# An antibody against a spore coat protein, question by question

A lone tyrosine, the only aromatic residue at our site, sits on a helical surface among charged, polar and greasy side chains. The target is a spore coat protein from Bacillales, and the binder is an antibody Fv. Every structure and outcome here is computed by a model, not measured.

Target sequence: MNHNKDYDRDHDREDTLHTGGLQDVLKQAYEVEDELMRQYMITAERIHDNPELKDRLLNFAQGNAKRTRQLQDELKQL

Starting antibody: VH: QVQLVQSGAEVKKPGASVKVSCKASGYNIRMSTINWVRQAPGQGLEWMGWIIVLDGSTNYAQKVQGRVTMTADTSTSTAYMDLRSLRSDDTAVYYCARPYLPNPYNPMDVWGQGTTVTVSS VL: DIVMTQTPLSLSVTPGQPASISCKSSQSLYDIALGTLLYWYLQKPGQPPQLLIYKASNRYSGVPDRFSGSGSGTDFTLKISRVEAEDVGIYYCMQNYDDPITFGQGTKVEIK

A model of the two together, with the target as the first chain:
């Protein structure tokens, strides 16, 4: 496998994501993460008699929240 | 009804510390970020930092970096701002404020009533 | 740091007349995922700030329709179509596009 800094193997250029396409992919990923965070937080608020599941869903929401921030930071740099 | 209720006024000497509390009611504090904003007498608003309550991560304004610690206790639904090595120019009203969701990019829509901290010799 | 510059810093208005406040940011506040991260707050005498406008042009819940926000990029305007006595206070623009969160200097609105 060619890992030199200039180029790996020649690829079909249609496999390469350019800045506009990359922005679209990362924005879509952000939207998915944000929606999952909302769903987990809303569901956790409705759990009253299963503290282990409630905590697990809030931990999932924490992961989603962290990734939305990371994706926003990446989008700002493009 | 969502509320943030802060601790009472403090008078301190230079070099002392102050710990301001901000108790949330009407919602689960784990679901929000808490910002701290201060206002010196006759001056505008100055952001001090935020804490994402869910994971405990913080970001502090450079002017107070190294002197401030922001924490939260989810069991009492209370956020805290501890400011150390007080100077006379720390005299201000200190506000806590929250966005609705844990993302710090949401607007601060609910504010506490403010806590006056006076630093004088 | 993003510098937020308000003009005017003081405004004296006859009741029932319009008012307009400008806010300029030192860089664009447009976020590709979140839109324009510009907010307007009113601080009435003796009170904490209250949110009026979020994301440049959206009125917050309970805010009268005489308040409107506009602008994009770096130039923003808050308009009050007919100023009332209860609108007295200091108006701040704020950005949360980048840390540190920063506010404009404030515009004091008074009734003459």
């Amino acid at each position: 496998m060619n890992h030199n800094k200039d180029y790996d193997r020649d690829h079909d250029r249609e496999d390469t994501l350019h800045t506009g396409g990359l922005q679209d992919v990362l924005k879509q990923a952000y939207e998915v993460e944000d929606e999952l965070m909302r769903q987990y937080m809303i569901t956790a608020e409705r759990i009253h008699d299963n503290p282990e599941l409630k905590d697990r869903l809030l931990n999932f929401a924490q992961g989603n929240a962290k990734r939305t921030r990371q994706l926003q930071d990446e989008l700002k740099q493009l | 009804q969502v509320q943030l209720v802060q601790s009472g006024a403090e008078v301190k000497k230079p070099g002392a510390s102050v710990k301001v509390s901000c108790k949330a009611s009407g919602y689960n504090i784990r679901m929000s970020t808490i910002n701290w904003v201060r206002q010196a007498p006759g001056q505008g608003l100055e952001w001090m930092g935020w804490i994402i309550v869910l994971d405990g991560s913080t970001n502090y304004a450079q002017k107070v970096q190294g002197r401030v610690t922001m924490t939260a206790d989810t069991s009492t639904s209370t956020a805290y701002m501890d400011l150390r090595s007080l100077r006379s120019d720390d005299t201000a009203v200190y506000y806590c404020a929250r966005p609705y969701l844990p993302n710090p990019y949401n607007p601060m829509d609910v504010w506490g009533q403010g806590t006056t901290v006076t630093v004088s010799s | 740091d993003i510098v937020m510059t308000q003009t005017p810093l003081s405004l004296s208005v006859t009741p029932g007349q319009p008012a307009s406040i400008s806010c300029k940011s030192s860089q664009s506040l447009y976020d590709i995922a979140l839109g324009t991260l510009l907010y307007w707050y009113l601080q009435k005498p003796g009170q904490p700030p209250q949110l009026l406008i979020y994301k440049a042009s959206n009125r917050y819940s309970g805010v009268p329709d005489r308040f409107s926000g506009s602008g994009s990029g770096t130039d923003f305007t808050l308009k009050i179509s007919r100023v009332e006595a209860e609108d007295v206070g200091i108006y701040y623009c704020m950005q949360n596009y980048d840390d540190p969160i920063t506010f404009g200097q404030g515009t004091k609105v008074e009734i003459k």

Numbering runs sequentially along each chain, and antibody residues are marked heavy or light. Each candidate is made from, and compared with, the best design so far: the reference.

## Candidate 1

The starting antibody has no reliable pose, so we cannot say what it touches. Is heavy aspartate 55 to isoleucine, in CDR-H2, bad news for binding?

Prediction: No, the news is neutral. Trading charge for a hydrophobic branch leaves the pose unresolved.

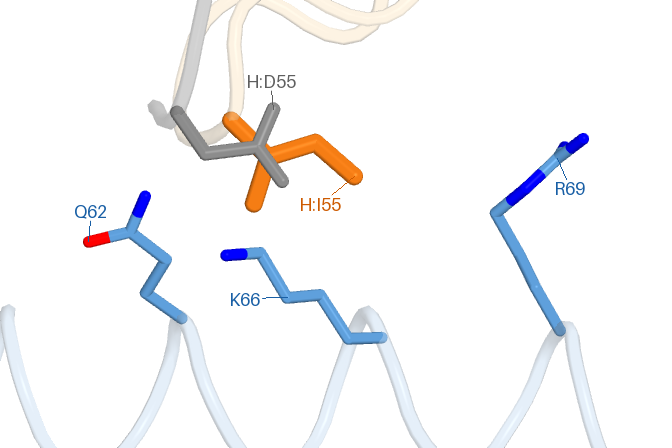
Heavy aspartate 55 (gray) to isoleucine (orange), with target Gln62, Lys66 and Arg69 (blue). These views use one predicted model apiece and draw its polar contacts as dashes; some don't hold up in repeat predictions, and the text doesn't count them.

## Candidate 2

What happens with heavy leucine 101 to tyrosine in CDR-H3 and light tyrosine 97 to arginine in CDR-L3?

Prediction: Binding probably stays level. There are no trustworthy contacts to interpret.

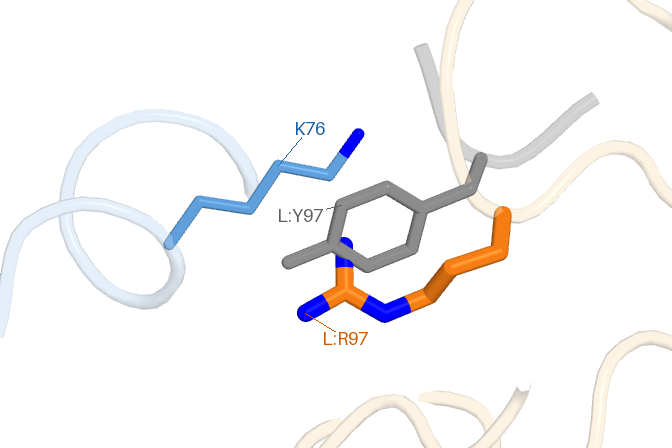
Light tyrosine 97 to arginine, with target Lys76.

## Candidate 3

Take heavy methionine 31 to arginine in CDR-H1, with heavy asparagine 103 to serine and tyrosine 105 to histidine in CDR-H3. Is this a better binder?

Prediction: No, a poorer one. With three mutations and no dependable pose, we cannot assign blame.

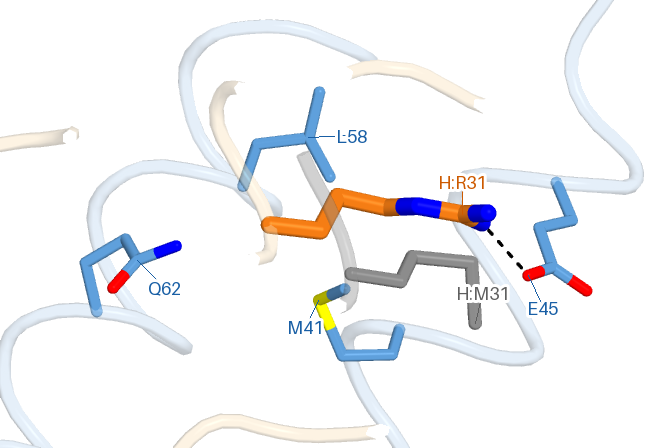
Heavy methionine 31 to arginine, with target Met41 and Glu45.

## Candidate 4

How does binding shift, if at all, with heavy arginine 30 to lysine, leucine 54 to tryptophan and proline 104 to alanine, one in each heavy CDR?

Prediction: It does not appreciably shift. The pose remains uncertain.

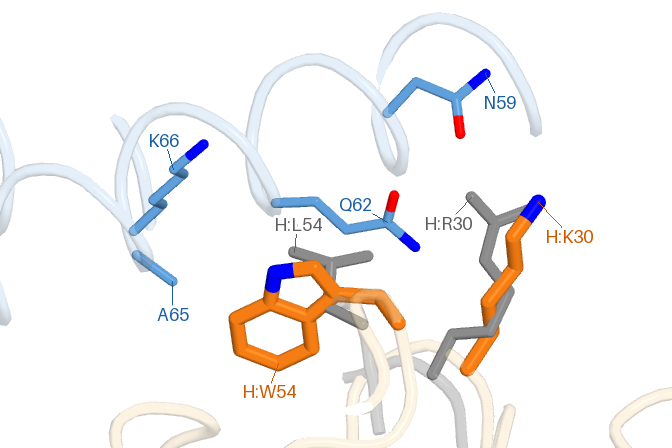
Heavy arginine 30 to lysine and leucine 54 to tryptophan, with target Gln62 and Lys66, old binder overlaid on the new pose.

## Candidate 5

Would you estimate that heavy leucine 101 to tyrosine, alone, strengthens, weakens or preserves binding?

Prediction: Preserves it. The added ring does not settle the pose.

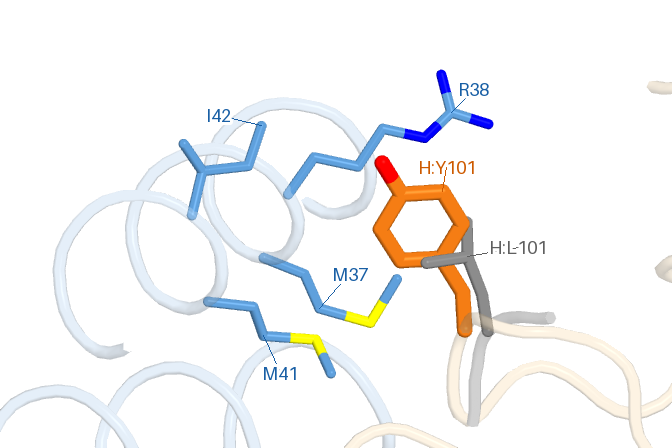
Heavy leucine 101 to tyrosine, with target Met37, Arg38 and Met41.

## Candidate 6

Consider heavy arginine 30 to asparagine, heavy aspartate 55 to serine and, in CDR-L1, light leucine 34 to proline. Would dropping this candidate mean missing a better binder?

Prediction: No, binding declines. No credible pose shows why, and the start remains the reference.

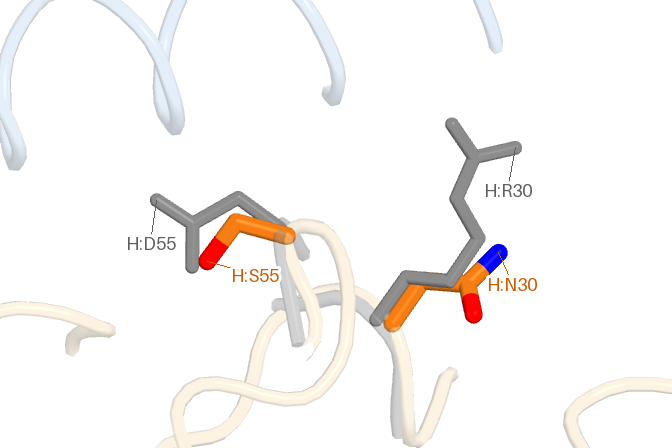
Heavy arginine 30 to asparagine and aspartate 55 to serine, old binder overlaid on the new pose.

## Candidate 7

Is heavy proline 99 to glycine in CDR-H3, with light alanine 33 to valine and leucine 34 to histidine in CDR-L1, bad news?

Prediction: No, good news: binding rises, and this becomes the reference. A reliable pose appears. Light Val33 rests against target Tyr30 and Glu31, and light His34 hydrogen-bonds to target Asp34. A small hydrophobe beside a polar ring plausibly suits this aromatic, acidic patch. Heavy Gly99 makes no lasting contact but may relax its loop. We cannot divide the credit.

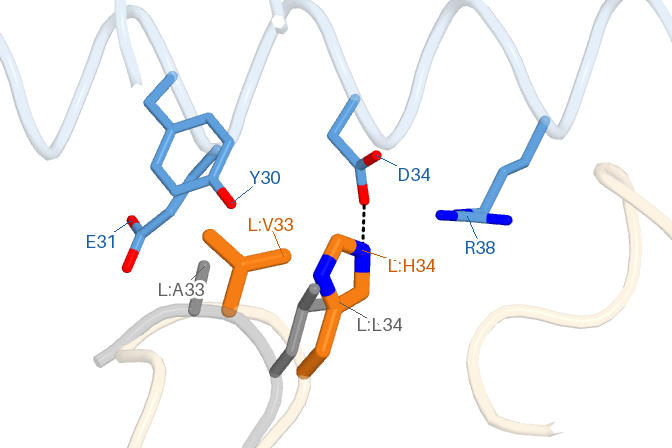
Light alanine 33 to valine and leucine 34 to histidine, with target Tyr30 and Asp34, old binder overlaid on the new pose.

## Candidate 8

Heavy Leu101 now touches target Met41, while light Tyr97 lies against target Lys76 with a backbone hydrogen bond. What happens with heavy leucine 101 to tyrosine and light tyrosine 97 to arginine?

Prediction: Binding probably improves, and both carry forward. Heavy Tyr101 only grazes target Arg38, and light Arg97 keeps the backbone bond but brings like charges together. Light Ile32 gains a backbone hydrogen bond to target Lys27, while heavy Pro102 leaves target Met41. These contacts hardly explain the gain. The same pair is neutral in candidate 2, so its value seems to depend on the background.

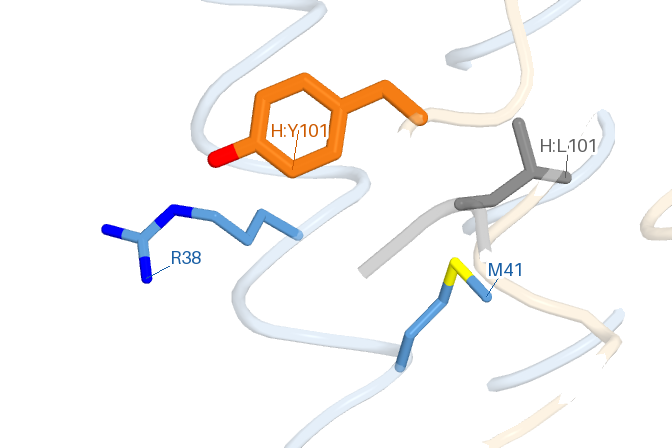
Heavy leucine 101 to tyrosine, with target Arg38 and Met41.

## Candidate 9

Heavy Arg30 touches target Leu58, light Asp31 hydrogen-bonds to target Gln72, and light Ile32 nestles against target Gln23 and Leu75. Do heavy arginine 30 to methionine, light aspartate 31 to histidine and light isoleucine 32 to asparagine make a better binder?

Prediction: No, a poorer one. Heavy Met30 keeps its neighbor, but light His31 merely brushes target Lys76, and light Asn32 meets target Lys27 without the backbone bond. Light His34 also loses its hold on target Tyr30. A loosened CDR-L1 is the likely cause.

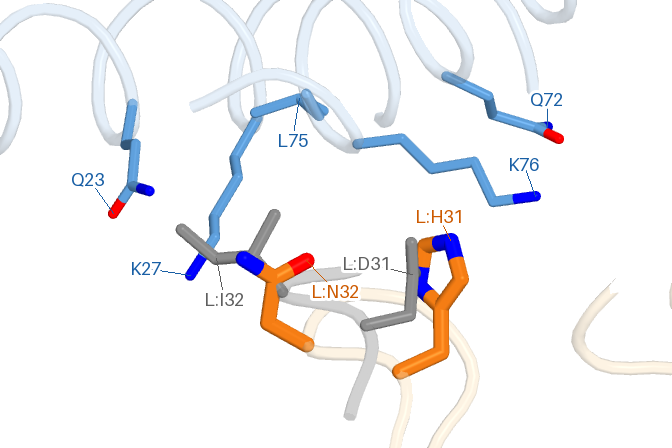
Light aspartate 31 to histidine and isoleucine 32 to asparagine, with target Lys27, Gln72 and Leu75.

## Candidate 10

Heavy Ile52 leans on target Arg69, light Ile32 on target Gln23 and Leu75, and light Arg97 sits beside target Lys76. How does binding shift with heavy isoleucine 52 to tryptophan, light isoleucine 32 to leucine and light arginine 97 to aspartate?

Prediction: Sharply downward. Light Asp97 forms a salt bridge with target Lys76, but light Asp98 loses its own. Light Leu32 only skims the surface, and heavy Trp52 adds contact with target Ala65. Poorer shape fit may be responsible, with the bridge merely changing hands.

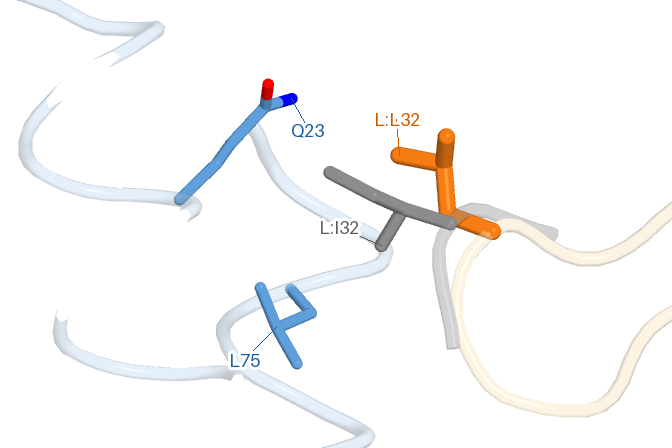
Light isoleucine 32 to leucine, with target Gln23 and Leu75.

## Candidate 11

Heavy Met31 lies against target Met41. By your estimate, does heavy methionine 31 to arginine strengthen, weaken or preserve binding?

Prediction: Strengthens it greatly, giving a new reference. Heavy Arg31 forms a salt bridge with target Glu45, and heavy Pro102 regains target Met41. Pairing charges at the rim of a hydrophobic patch probably explains the gain. Candidate 3 includes this mutation too, but with other changes and no settled pose.

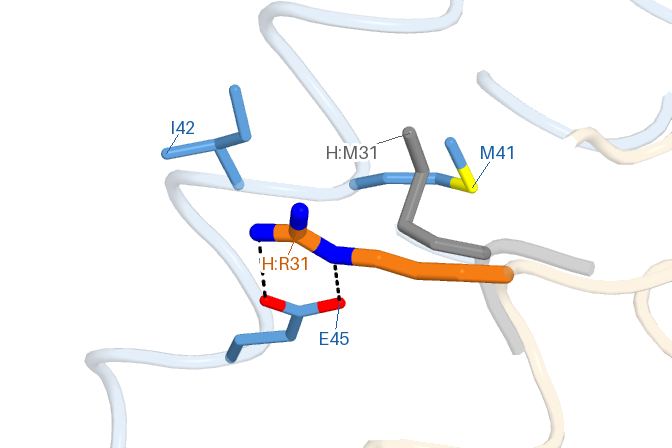
Heavy methionine 31 to arginine, with target Met41 and Glu45.

## Candidate 12

Heavy Arg31 pairs with target Glu45, light Asp31 bonds to target Gln72, and light Val33 touches target Tyr30. Would we miss a better binder by dropping the combination of heavy arginine 31 to glutamine, light aspartate 31 to tyrosine and light valine 33 to threonine?

Prediction: No, binding declines steeply. The pose becomes unreliable. Glutamine cannot form the salt bridge, though any of the three mutations could contribute.

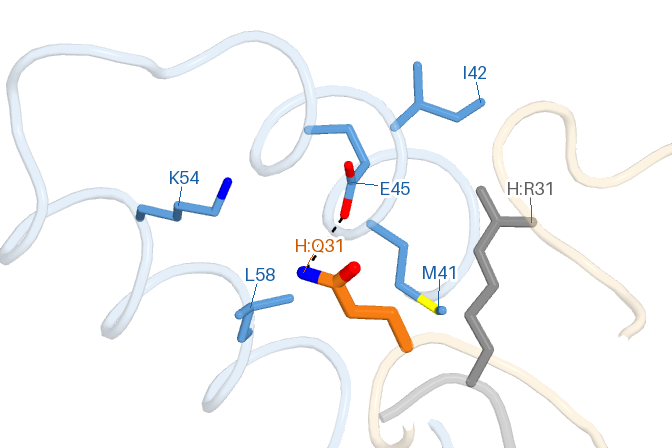
Heavy arginine 31 to glutamine, with target Met41 and Glu45.

## Candidate 13

Heavy Ile52, in CDR-H2, contacts target Arg69. Is heavy isoleucine 52 to tyrosine bad news?

Prediction: Yes, binding suffers badly. The ring touches target Ala65 as well as Arg69, but heavy Arg30 loses target Leu58, and heavy Tyr101 loses the packing and hydrogen bond it now has with target Asp34. As with tryptophan, extra bulk may push neighboring loops out of place.

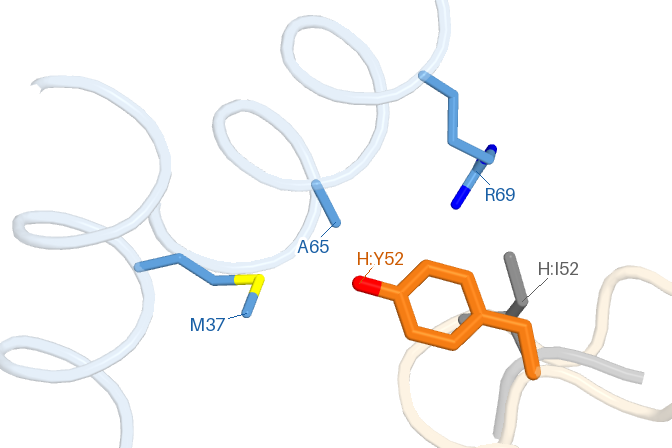
Heavy isoleucine 52 to tyrosine, with target Ala65 and Arg69.

## Candidate 14

Heavy Arg31 bridges to target Glu45, and light His34 hydrogen-bonds to target Tyr30. What happens with heavy arginine 31 to methionine and light histidine 34 to leucine?

Prediction: Binding probably deteriorates a great deal. Heavy Met31 meets target Met41 and light Leu34 meets target Tyr30, but both polar links vanish, and heavy Tyr101 loses target Asp34. Greasy contact seems a poor substitute.

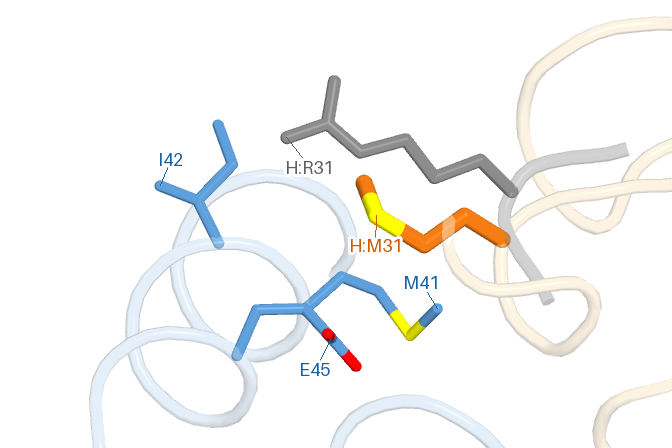
Heavy arginine 31 to methionine, with target Met41 and Glu45.

## Candidate 15

Heavy Ser57, in CDR-H2, just grazes target Arg69. Does heavy serine 57 to alanine give a better binder?

Prediction: Yes, and it becomes the reference. Alanine makes the same faint contact, so the contacts leave this gain unexplained.

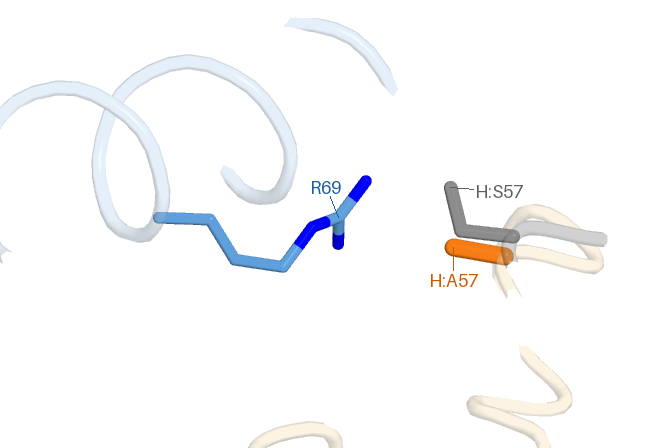
Heavy serine 57 to alanine, with target Arg69.

## Candidate 16

Light His34 both lies against target Tyr30 and hydrogen-bonds to it. How does binding shift with light histidine 34 to leucine alone?

Prediction: Far downward. Leucine keeps the packing but cannot supply the bond. Heavy Tyr101 again loses target Asp34, and heavy Tyr105 loses its hydrogen bond to target Lys76. The histidine may therefore help orient both chains.

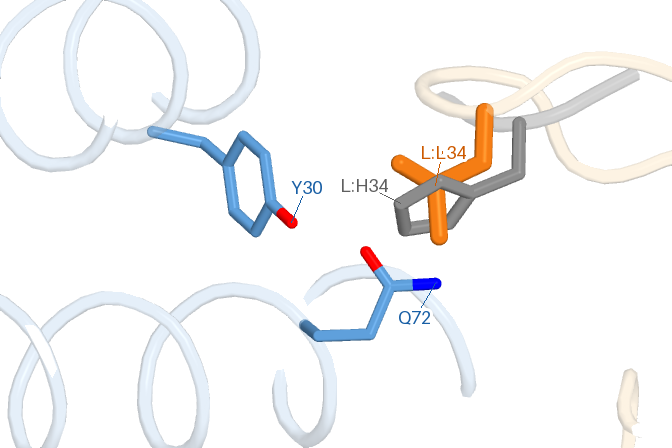
Light histidine 34 to leucine, with target Tyr30 and Gln72.

## Candidate 17

Light Val33 rests on target Tyr30. Would you estimate that light valine 33 to arginine strengthens, weakens or preserves binding?

Prediction: Weakens it severely. No dependable pose survives. Perhaps the long cation crowds target Tyr30 or repels target Lys27.

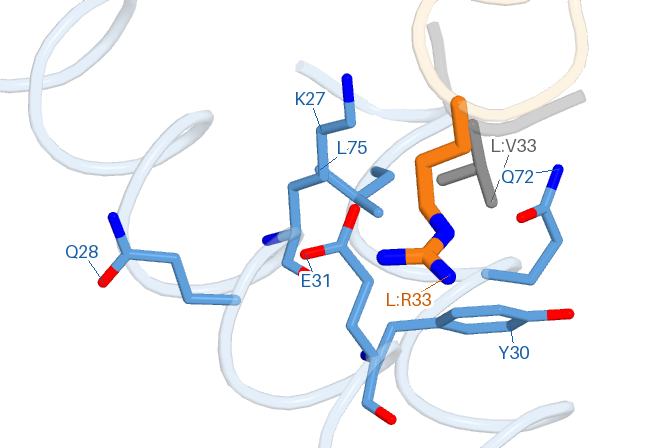
Light valine 33 to arginine, overlaid on the earlier pose, with target Lys27, Tyr30 and Glu31.

## What does this target want?

The best design is candidate 15, predicted to bind far better than the start, with a well-defined interface. It carries heavy Arg31, Ala57, Gly99 and Tyr101, and light Val33, His34 and Arg97.

Final sequence: VH: QVQLVQSGAEVKKPGASVKVSCKASGYNIRRSTINWVRQAPGQGLEWMGWIIVLDGATNYAQKVQGRVTMTADTSTSTAYMDLRSLRSDDTAVYYCARGYYPNPYNPMDVWGQGTTVTVSS VL: DIVMTQTPLSLSVTPGQPASISCKSSQSLYDIVHGTLLYWYLQKPGQPPQLLIYKASNRYSGVPDRFSGSGSGTDFTLKISRVEAEDVGIYYCMQNRDDPITFGQGTKVEIK

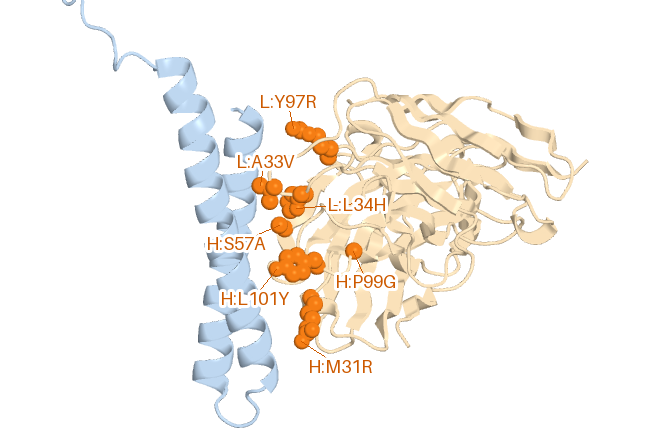
The final complex, target pale blue and antibody pale orange, with mutated side chains as orange spheres.

Around target Tyr30, the predictions favor a compact hydrophobe at light 33 and a hydrogen-bonding ring at light 34. Beside them, they favor keeping light Asp31 for target Gln72 and light Ile32 for target Gln23, Lys27 and Leu75.

Heavy Leu54, Tyr101 and Pro102 cover the patch formed by target Met37 and Met41, with the tyrosine also bonding to target Asp34 and Arg38. Opposite charges pair elsewhere: heavy Arg31 with target Glu45, heavy Asp55 with target Arg69, and light Asp98 with target Lys76. Only the first pair is supported by a single mutation in a reliable pose.

The predictions disfavor bulky aromatics at heavy 52, arginine at light 33 and leucine at light 34. They also suggest judging any new contact by what it costs the neighboring loops.